Student: The target is the transcription factor Pcc1 from Candidatus Marsarchaeota group 2, possibly just one domain of it. Its sequence is: MVKWTLRVSLRVSSISEAVYLHKVLLPDLVETPRDLVFRQRVELNTLEVTVCDVNYRRLRSTIDEVLAHCDLLIRLERATQ

The starting design is a 73-residue minibinder: MSGEITLTVPIILRSPDGRRVALRARFRPGPRADEVVSATFKTFEEARQAVLAALDVLNERRRALEAEREAAQ

In silico complex, binder last:
């Protein structure tokens, strides 16, 4: 069975923006059951998100939710900057 | 044959200076398959849709390869 590893590196406009995404995104999206692995790290103005799963549909849905949340958070952060 | 597919997607959000890079995916069929998708997007929504589209393409290629291997056995 094929194991998927998806790694997305989001380079944003500032270090503070990347740190903001890292802090706000982490708690509610990552603790799905079983074999899904979710990792985040930040380096400078880049947020790296890694999702590992053998179930393609679950992996796709997970990253779709992550990216949609990142989009919302970036819009909110820029509105309050 | 068991394998691992890694997709790495650098997404760059920049001010609207119009730079766009065509999304590219390289699938390496065989025991070690690595794919790198690199593009610059005007909006995060475009980046999100491009990531999802790239995943779907890679999954279709994976399924096609698995079908070919089963038929060859």
């Amino acid at each position: 069975m094929v194991k998927w590893t998806l790694r997305v590196s989001l380079r944003v406009s500032s270090i503070s923006e990347a740190v903001y995404l890292h802090k706000v995104l982490l708690p509610d999206l990552v603790e799905t059951p079983r074999d899904l692995v979710f990792r985040q790290r930040v380096e400078l103005n880049t947020l790296e998100v890694t999702v590992c799963d053998v179930n393609y549909r679950r992996l796709r849905s997970t990253i779709d939710e992550v990216l949609a949340h990142c989009d919302l958070l970036i819009r909110l952060e820029r509105a309050t900057q | 044959m068991s394998g691992e597919i890694t997709l790495t997607v650098p997404i760059i959000l920049r001010s609207p200076d119009g730079r766009r890079v065509a999304l590219r995916a390289r699938f390496r069929p065989g025991p070690r398959a690595d794919e790198v998708v690199s593009a610059t997007f005007k909006t995060f929504e475009e980046a999100r849709q491009a990531v999802l589209a790239a995943l779907d393409v890679l999954n279709e290629r994976r399924r096609a390869l698995e079908a070919e291997r089963e038929a060859a056995q």

Where does it sit on the target?

Tutor: Along an exposed strand and the helical face beside it. The binder's first strand pairs with the target's through backbone hydrogen bonds, while its helix lies against the neighbouring side chains. All structures and outcomes here come from computation, and none from experiment.

Student: How would you classify the mutant with G3->L and P10->R, both in the binder's first strand: affinity-enhancing, affinity-reducing or neutral?

Tutor: Strongly affinity-enhancing, by prediction. Binder G3 offers only backbone pairing with target K3. Leucine keeps that, extends the pairing to target M1 and rests against target V2, which may secure the end of the strand. Binder position 10 only grazes target S9 either way, though removing proline generally suits a strand. Neither edit can take the credit alone. Both enter the baseline, the best design so far, against which each new mutant is judged.

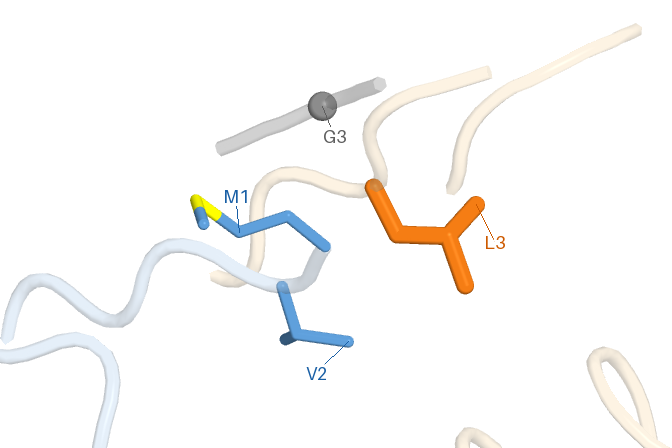
G3->L beside target M1 and V2, with the old side chain gray, the new one orange and target residues blue. In every panel, a dashed line is a polar contact in that particular model; only those that persist from model to model count as bonds in the text.

Student: Is R20->Y, in the binder's second strand, a gain or a loss for binding?

Tutor: A predicted gain. Neither arginine nor tyrosine makes a lasting contact with the target, so the contacts don't explain it. Y20 joins the baseline.

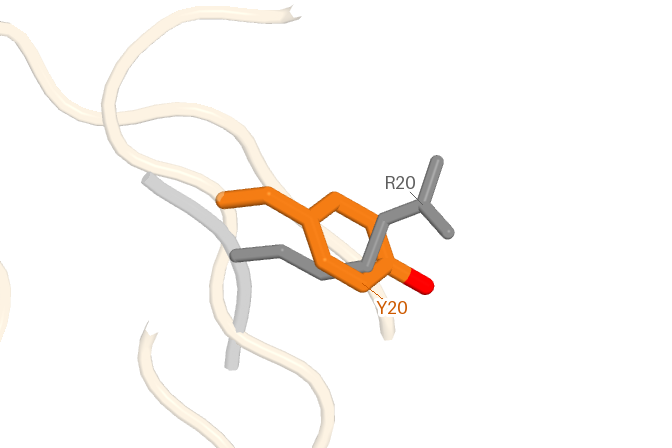
R20->Y, with no target residue near enough to be drawn.

Student: Would you expect L58->R, in the helix, to loosen the binder's hold?

Tutor: Yes, the modelled hold loosens greatly. Both side chains lie against target W4, but leucine probably gives that aromatic ring a better hydrophobic partner than a long, charged arginine does. The baseline keeps L58.

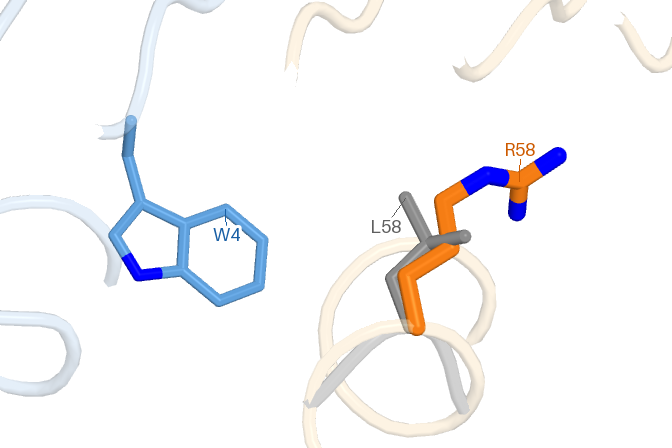
L58->R beside target W4.

Student: How do you classify L13->S, in the loop after the first strand, combined with N59->A in the helix?

Tutor: As sharply affinity-reducing in the prediction. Serine keeps the backbone bond to target R11 and the contact with target V12, but loses leucine's contact with target L10. Alanine still touches target W4 and Y56, as asparagine does. Smaller side chains may fill either spot less well, and the effects can't be separated. Neither edit is kept.

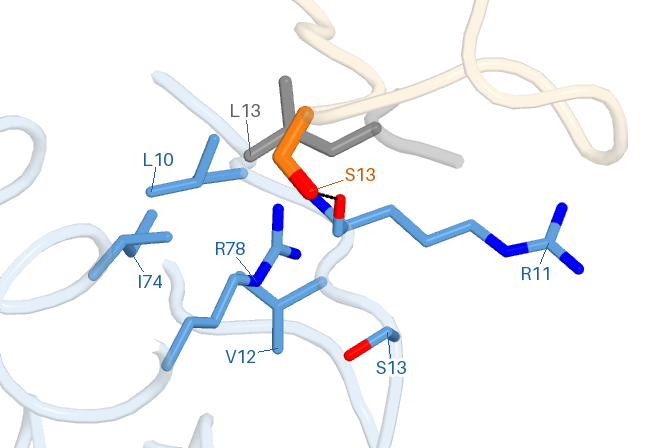
L13->S with nearby target residues, including L10, R11 and V12.

Student: In your view, is V9->Y, within the paired strand, a gain or a loss?

Tutor: A large computed loss. Like valine, tyrosine pairs with target R7 and S9 and touches target V8. Farther along, however, binder L13 loses contact with target L10 and V12, suggesting that the bulky ring disturbs how the strand sits. V9 stays.

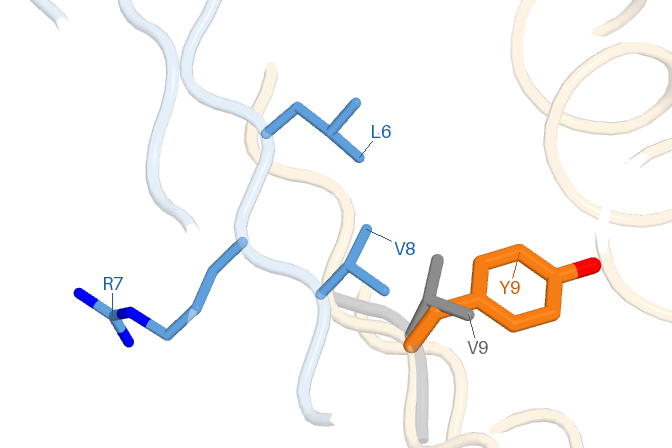
V9->Y beside target L6, R7 and V8.

Student: Would V9->G loosen the hold?

Tutor: Yes, it is predicted to loosen considerably. Glycine retains the backbone bond to target R7 but loses the pairing with target S9 and the contact with V8. Binder I12 also leaves target R11. With tyrosine and glycine both rejected, the position seems to need a compact side chain that favors a strand, as valine does.

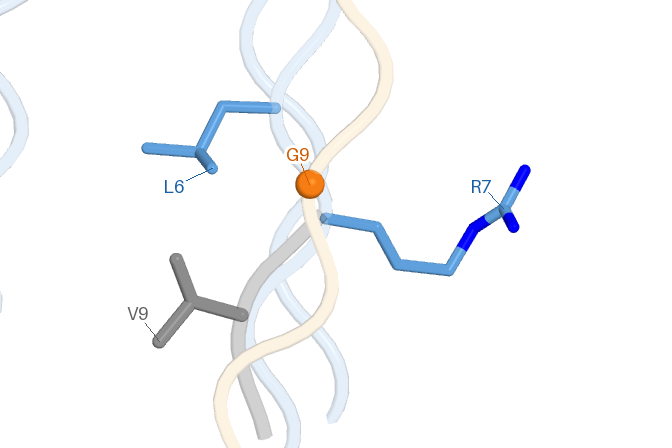
V9->G near target L6 and R7, with the old binder laid onto the new pose.

Student: Is I11->F, farther along that strand, affinity-enhancing, affinity-reducing or neutral?

Tutor: Markedly affinity-reducing, as modelled. Isoleucine touches target L10. Phenylalanine also reaches target V8 and L67, and keeps the backbone pairing with target S9 and R11. The added contacts don't account for the drop, though the ring may crowd the space between the target's strand and helix. I11 remains.

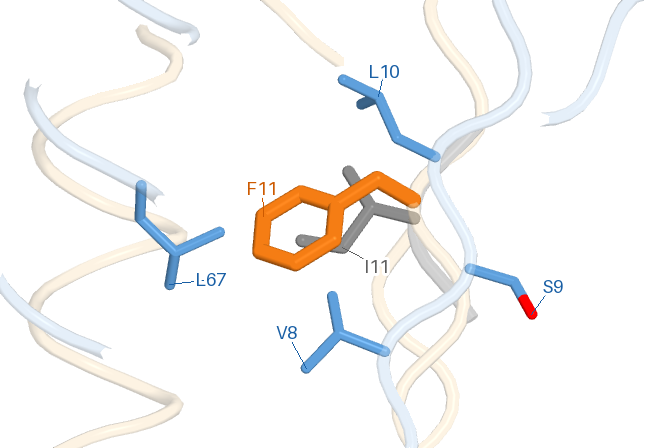
I11->F among target V8, S9, L10 and L67.

Student: Does I5->R, earlier in the strand, count as a gain or a loss?

Tutor: A heavy predicted loss. Arginine preserves isoleucine's contacts with target V2 and W4 and its pairing with target K3 and T5. Binder S2 gains a hydrogen bond to target M1, but binder L3 comes off target V2. A charge probably suits this hydrophobic patch poorly, and the baseline keeps I5.

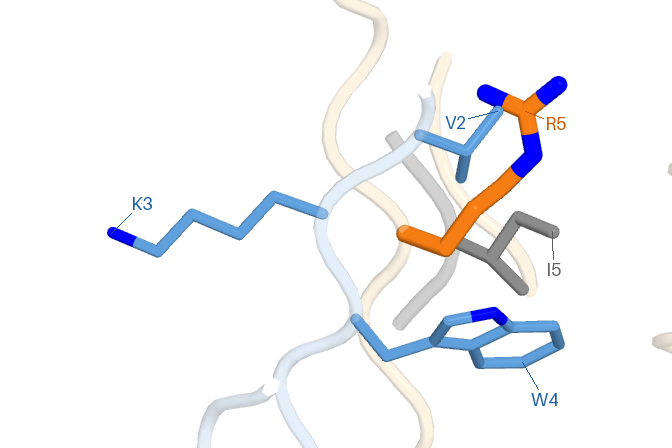
I5->R beside target V2, K3 and W4.

Student: Would you expect the helix edits E45->L and L55->A together to loosen the hold?

Tutor: Yes, by a wide margin in the prediction. Leucine at 45 removes a negative charge near target D71 and makes no stable contact itself. Binder L55 nestles among target W4, Y56, L59 and R60, whereas alanine reaches only Y56. Emptying that pocket is the likelier cause, but this mutant doesn't isolate it. Both edits are dropped.

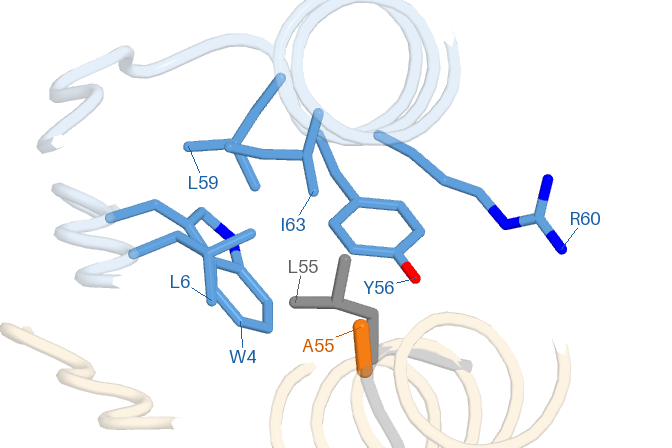
L55->A with surrounding target residues, including W4, Y56, L59 and R60.

Student: How would you classify F44->A, also in the helix?

Tutor: Computed to be strongly affinity-reducing. Phenylalanine spans L10 on the target's strand and L67, C70 and D71 on its helix. Alanine touches only D71, probably leaving a hydrophobic hollow unfilled. F44 stays.

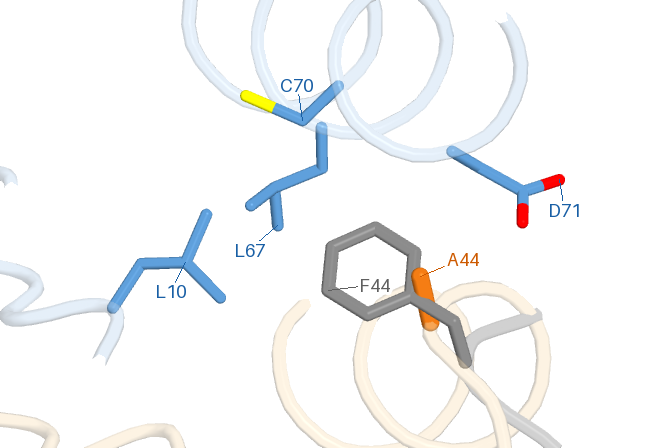
F44->A facing target L10, L67, C70 and D71.

Student: Is R62->V, toward the far end of the helix, a gain or a loss?

Tutor: A predicted loss. Valine keeps arginine's contact with target V2 and adds target W4, while binder E66 also reaches V2. Those contacts don't explain the result, although valine's lower preference for helices might contribute. The baseline retains R62.

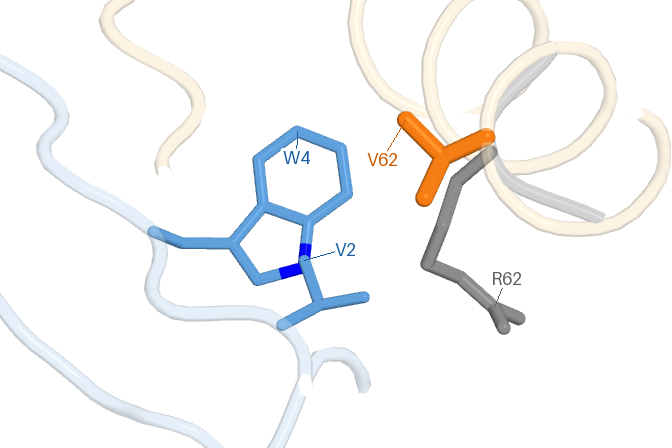
R62->V beside target V2 and W4.

Student: Would the helix mutant with L52->K and N59->M hold the target more loosely?

Tutor: Yes, much more loosely, as modelled. Lysine lies against target R60 and D64, like leucine, and adds a salt bridge to D64. Methionine keeps asparagine's contacts with target W4 and Y56. The contacts offer no clear cause, and either edit could be responsible. Neither is carried forward.

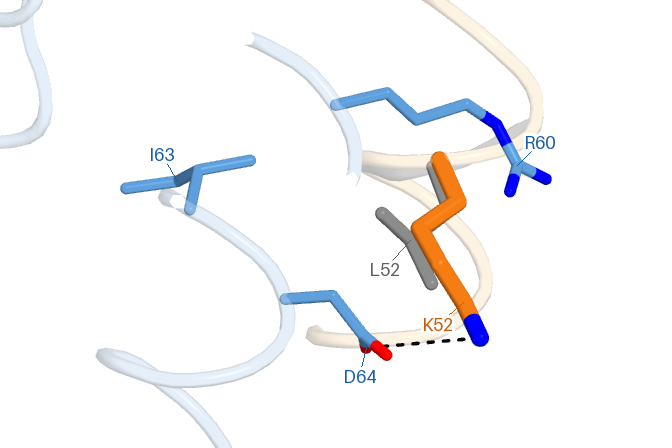
L52->K near target R60, I63 and D64.

Student: What class would you give L3->G with R10->P, which restores the original first strand?

Tutor: Strongly affinity-reducing, by prediction. Glycine gives up the backbone bond to target M1 and the contact with target V2, while position 10 still only brushes target S9. The result supports the value of binder L3 and R10 as a pair, now with Y20 present, and both stay.

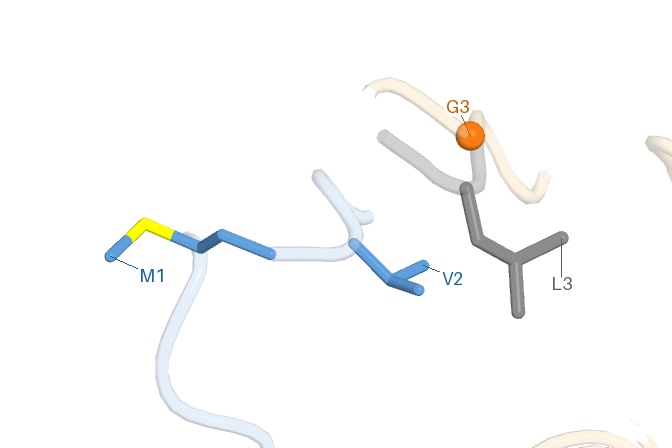
L3->G beside target M1 and V2.

Student: Is L52->D on its own a gain or a loss?

Tutor: A large modelled loss. Aspartate forms a salt bridge with target R60 but puts a negative charge beside target D64, where leucine is uncharged. Binder R48 loses its salt bridge to D64, and binder D56 its backbone hydrogen bond with target Y56. Repulsion and disrupted neighbours plausibly outweigh the new bridge, so L52 stays.

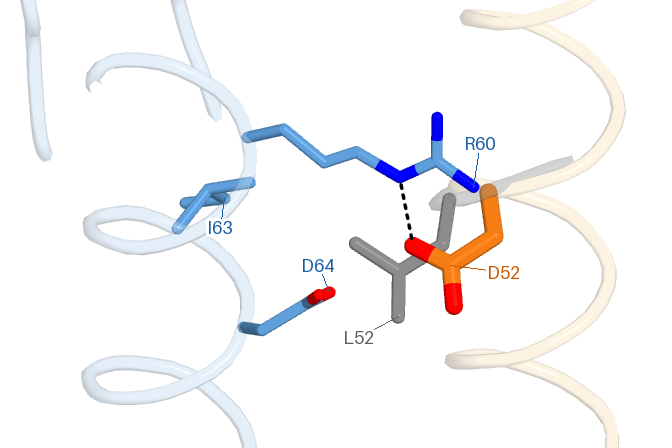
L52->D near target R60, I63 and D64.

Student: And would L52->S loosen the hold?

Tutor: Yes, the predicted hold loosens, though less than with aspartate. Serine trades leucine's packing against target R60 and D64 for a hydrogen bond to D64, and binder R48 switches its salt bridge from target D64 to D71. Despite its charges, this patch seems to prefer a nonpolar cover. The baseline is unchanged.

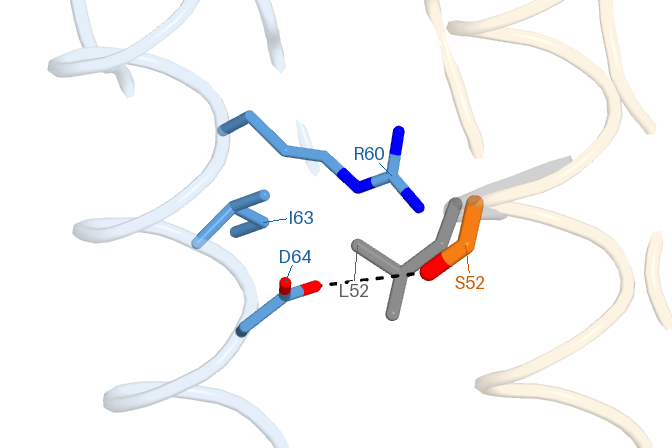
L52->S near target R60, I63 and D64.

Student: How do you classify R14->E, in the loop after the first strand?

Tutor: Affinity-enhancing, in the prediction. Arginine touches target S13 but sits near the like charge of target R78. Glutamate touches target V12 and S13 and forms a salt bridge with R78. Turning repulsion into attraction probably explains the improvement, even though binder L13 loses contact with V12. E14 enters the baseline.

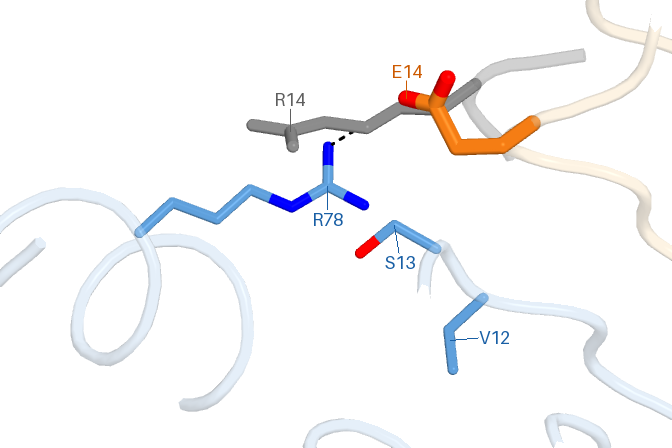
R14->E beside target V12, S13 and R78.

Student: Would you call L3->Q a gain or a loss?

Tutor: A large predicted loss. Leucine's pairing with target M1 and K3 and its contact with V2 disappear. Glutamine instead touches target S13 and R78 and hydrogen-bonds to target E17 and R78, at the opposite end of the site. That suggests a rearranged pose, with leucine perhaps needed to anchor the original one. L3 is retained.

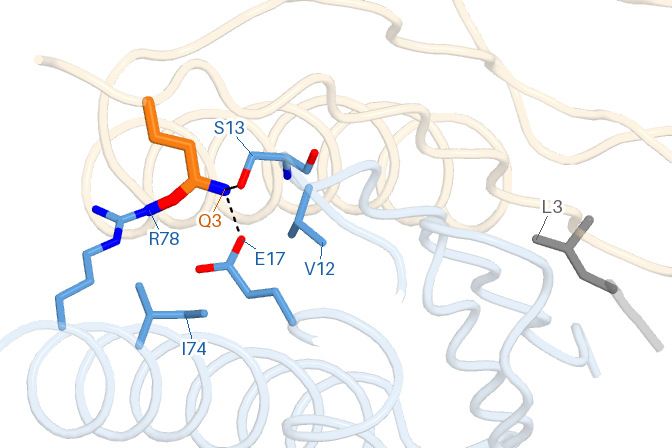
L3->Q near target S13, E17 and R78, with the old binder laid onto the new pose.

Student: Do you expect F44->R to loosen the hold?

Tutor: Yes, the computed hold is far weaker. Arginine makes a salt bridge with target D71 and touches I74, but abandons target L10, L67 and C70 and approaches the positive target R75 and R78. As with alanine, losing the ring's hydrophobic contacts is the likely cost. F44 remains.

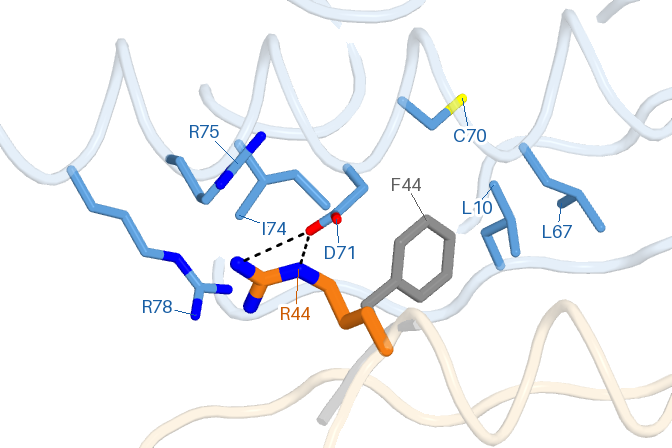
F44->R among target L10, L67, C70, D71, I74, R75 and R78.

Student: Is M1->L, at the binder's N-terminus, affinity-enhancing, affinity-reducing or neutral?

Tutor: Predicted to be affinity-reducing. Methionine and leucine both only skim the target's own M1, so the contacts give no reason. The binder keeps its methionine.

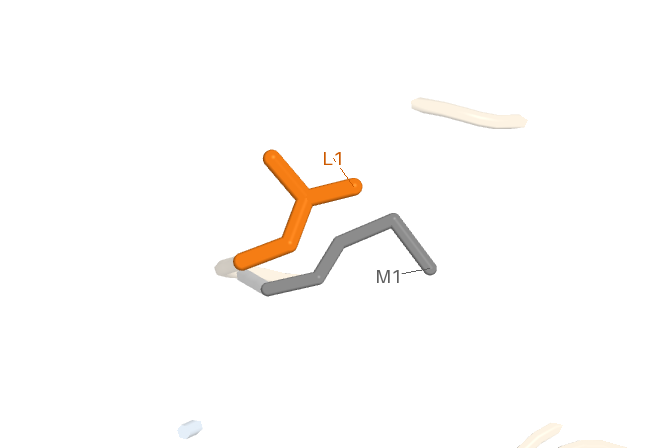
M1->L, with no target residue near enough to be drawn.

Student: Which design is best overall?

Tutor: The one carrying G3->L, P10->R, R14->E and R20->Y. It is predicted to bind far better than the starting design, with a confidently modelled interface. Its sequence is: MSLEITLTVRIILESPDGRYVALRARFRPGPRADEVVSATFKTFEEARQAVLAALDVLNERRRALEAEREAAQ

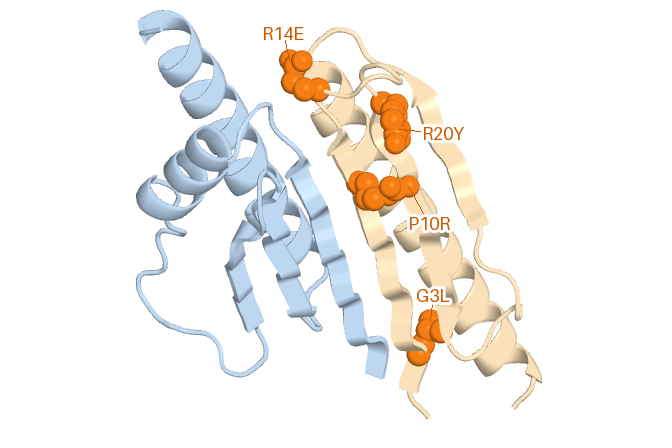
The whole final complex, with the target pale blue, the binder pale orange and the side chains that differ from the start as orange spheres.

Student: So what does this target want from a binder?

Tutor: The predictions favor a binder strand paired along the target from M1 to R11, with aliphatic side chains at alternating positions. Binder L3 and I5 cover the patch around target V2 and W4, while binder V9, I11 and L13 meet target V8 and L10. On the binder's helix, they favor aromatic F44 between the target's strand and helix, L52 over target R60 and D64, and L58 against target W4. Binder L55 looks important too, although it, like L13, is changed only alongside another edit.

Charge seems most useful around that hydrophobic core, with binder E14 opposite target R78. The model also retains salt bridges from binder R48 to target D64 and from binder D56 to target R60. Binder Y20, M1 and R62 are preferred to their alternatives for reasons the contacts don't show.

The predictions disfavor glycine or bulky rings in the middle of the paired strand, polar or charged replacements for the hydrophobic anchors, and shrinking F44. A new salt bridge or an extra contact is no guarantee of a better design, especially when it displaces a nonpolar side chain that already fits.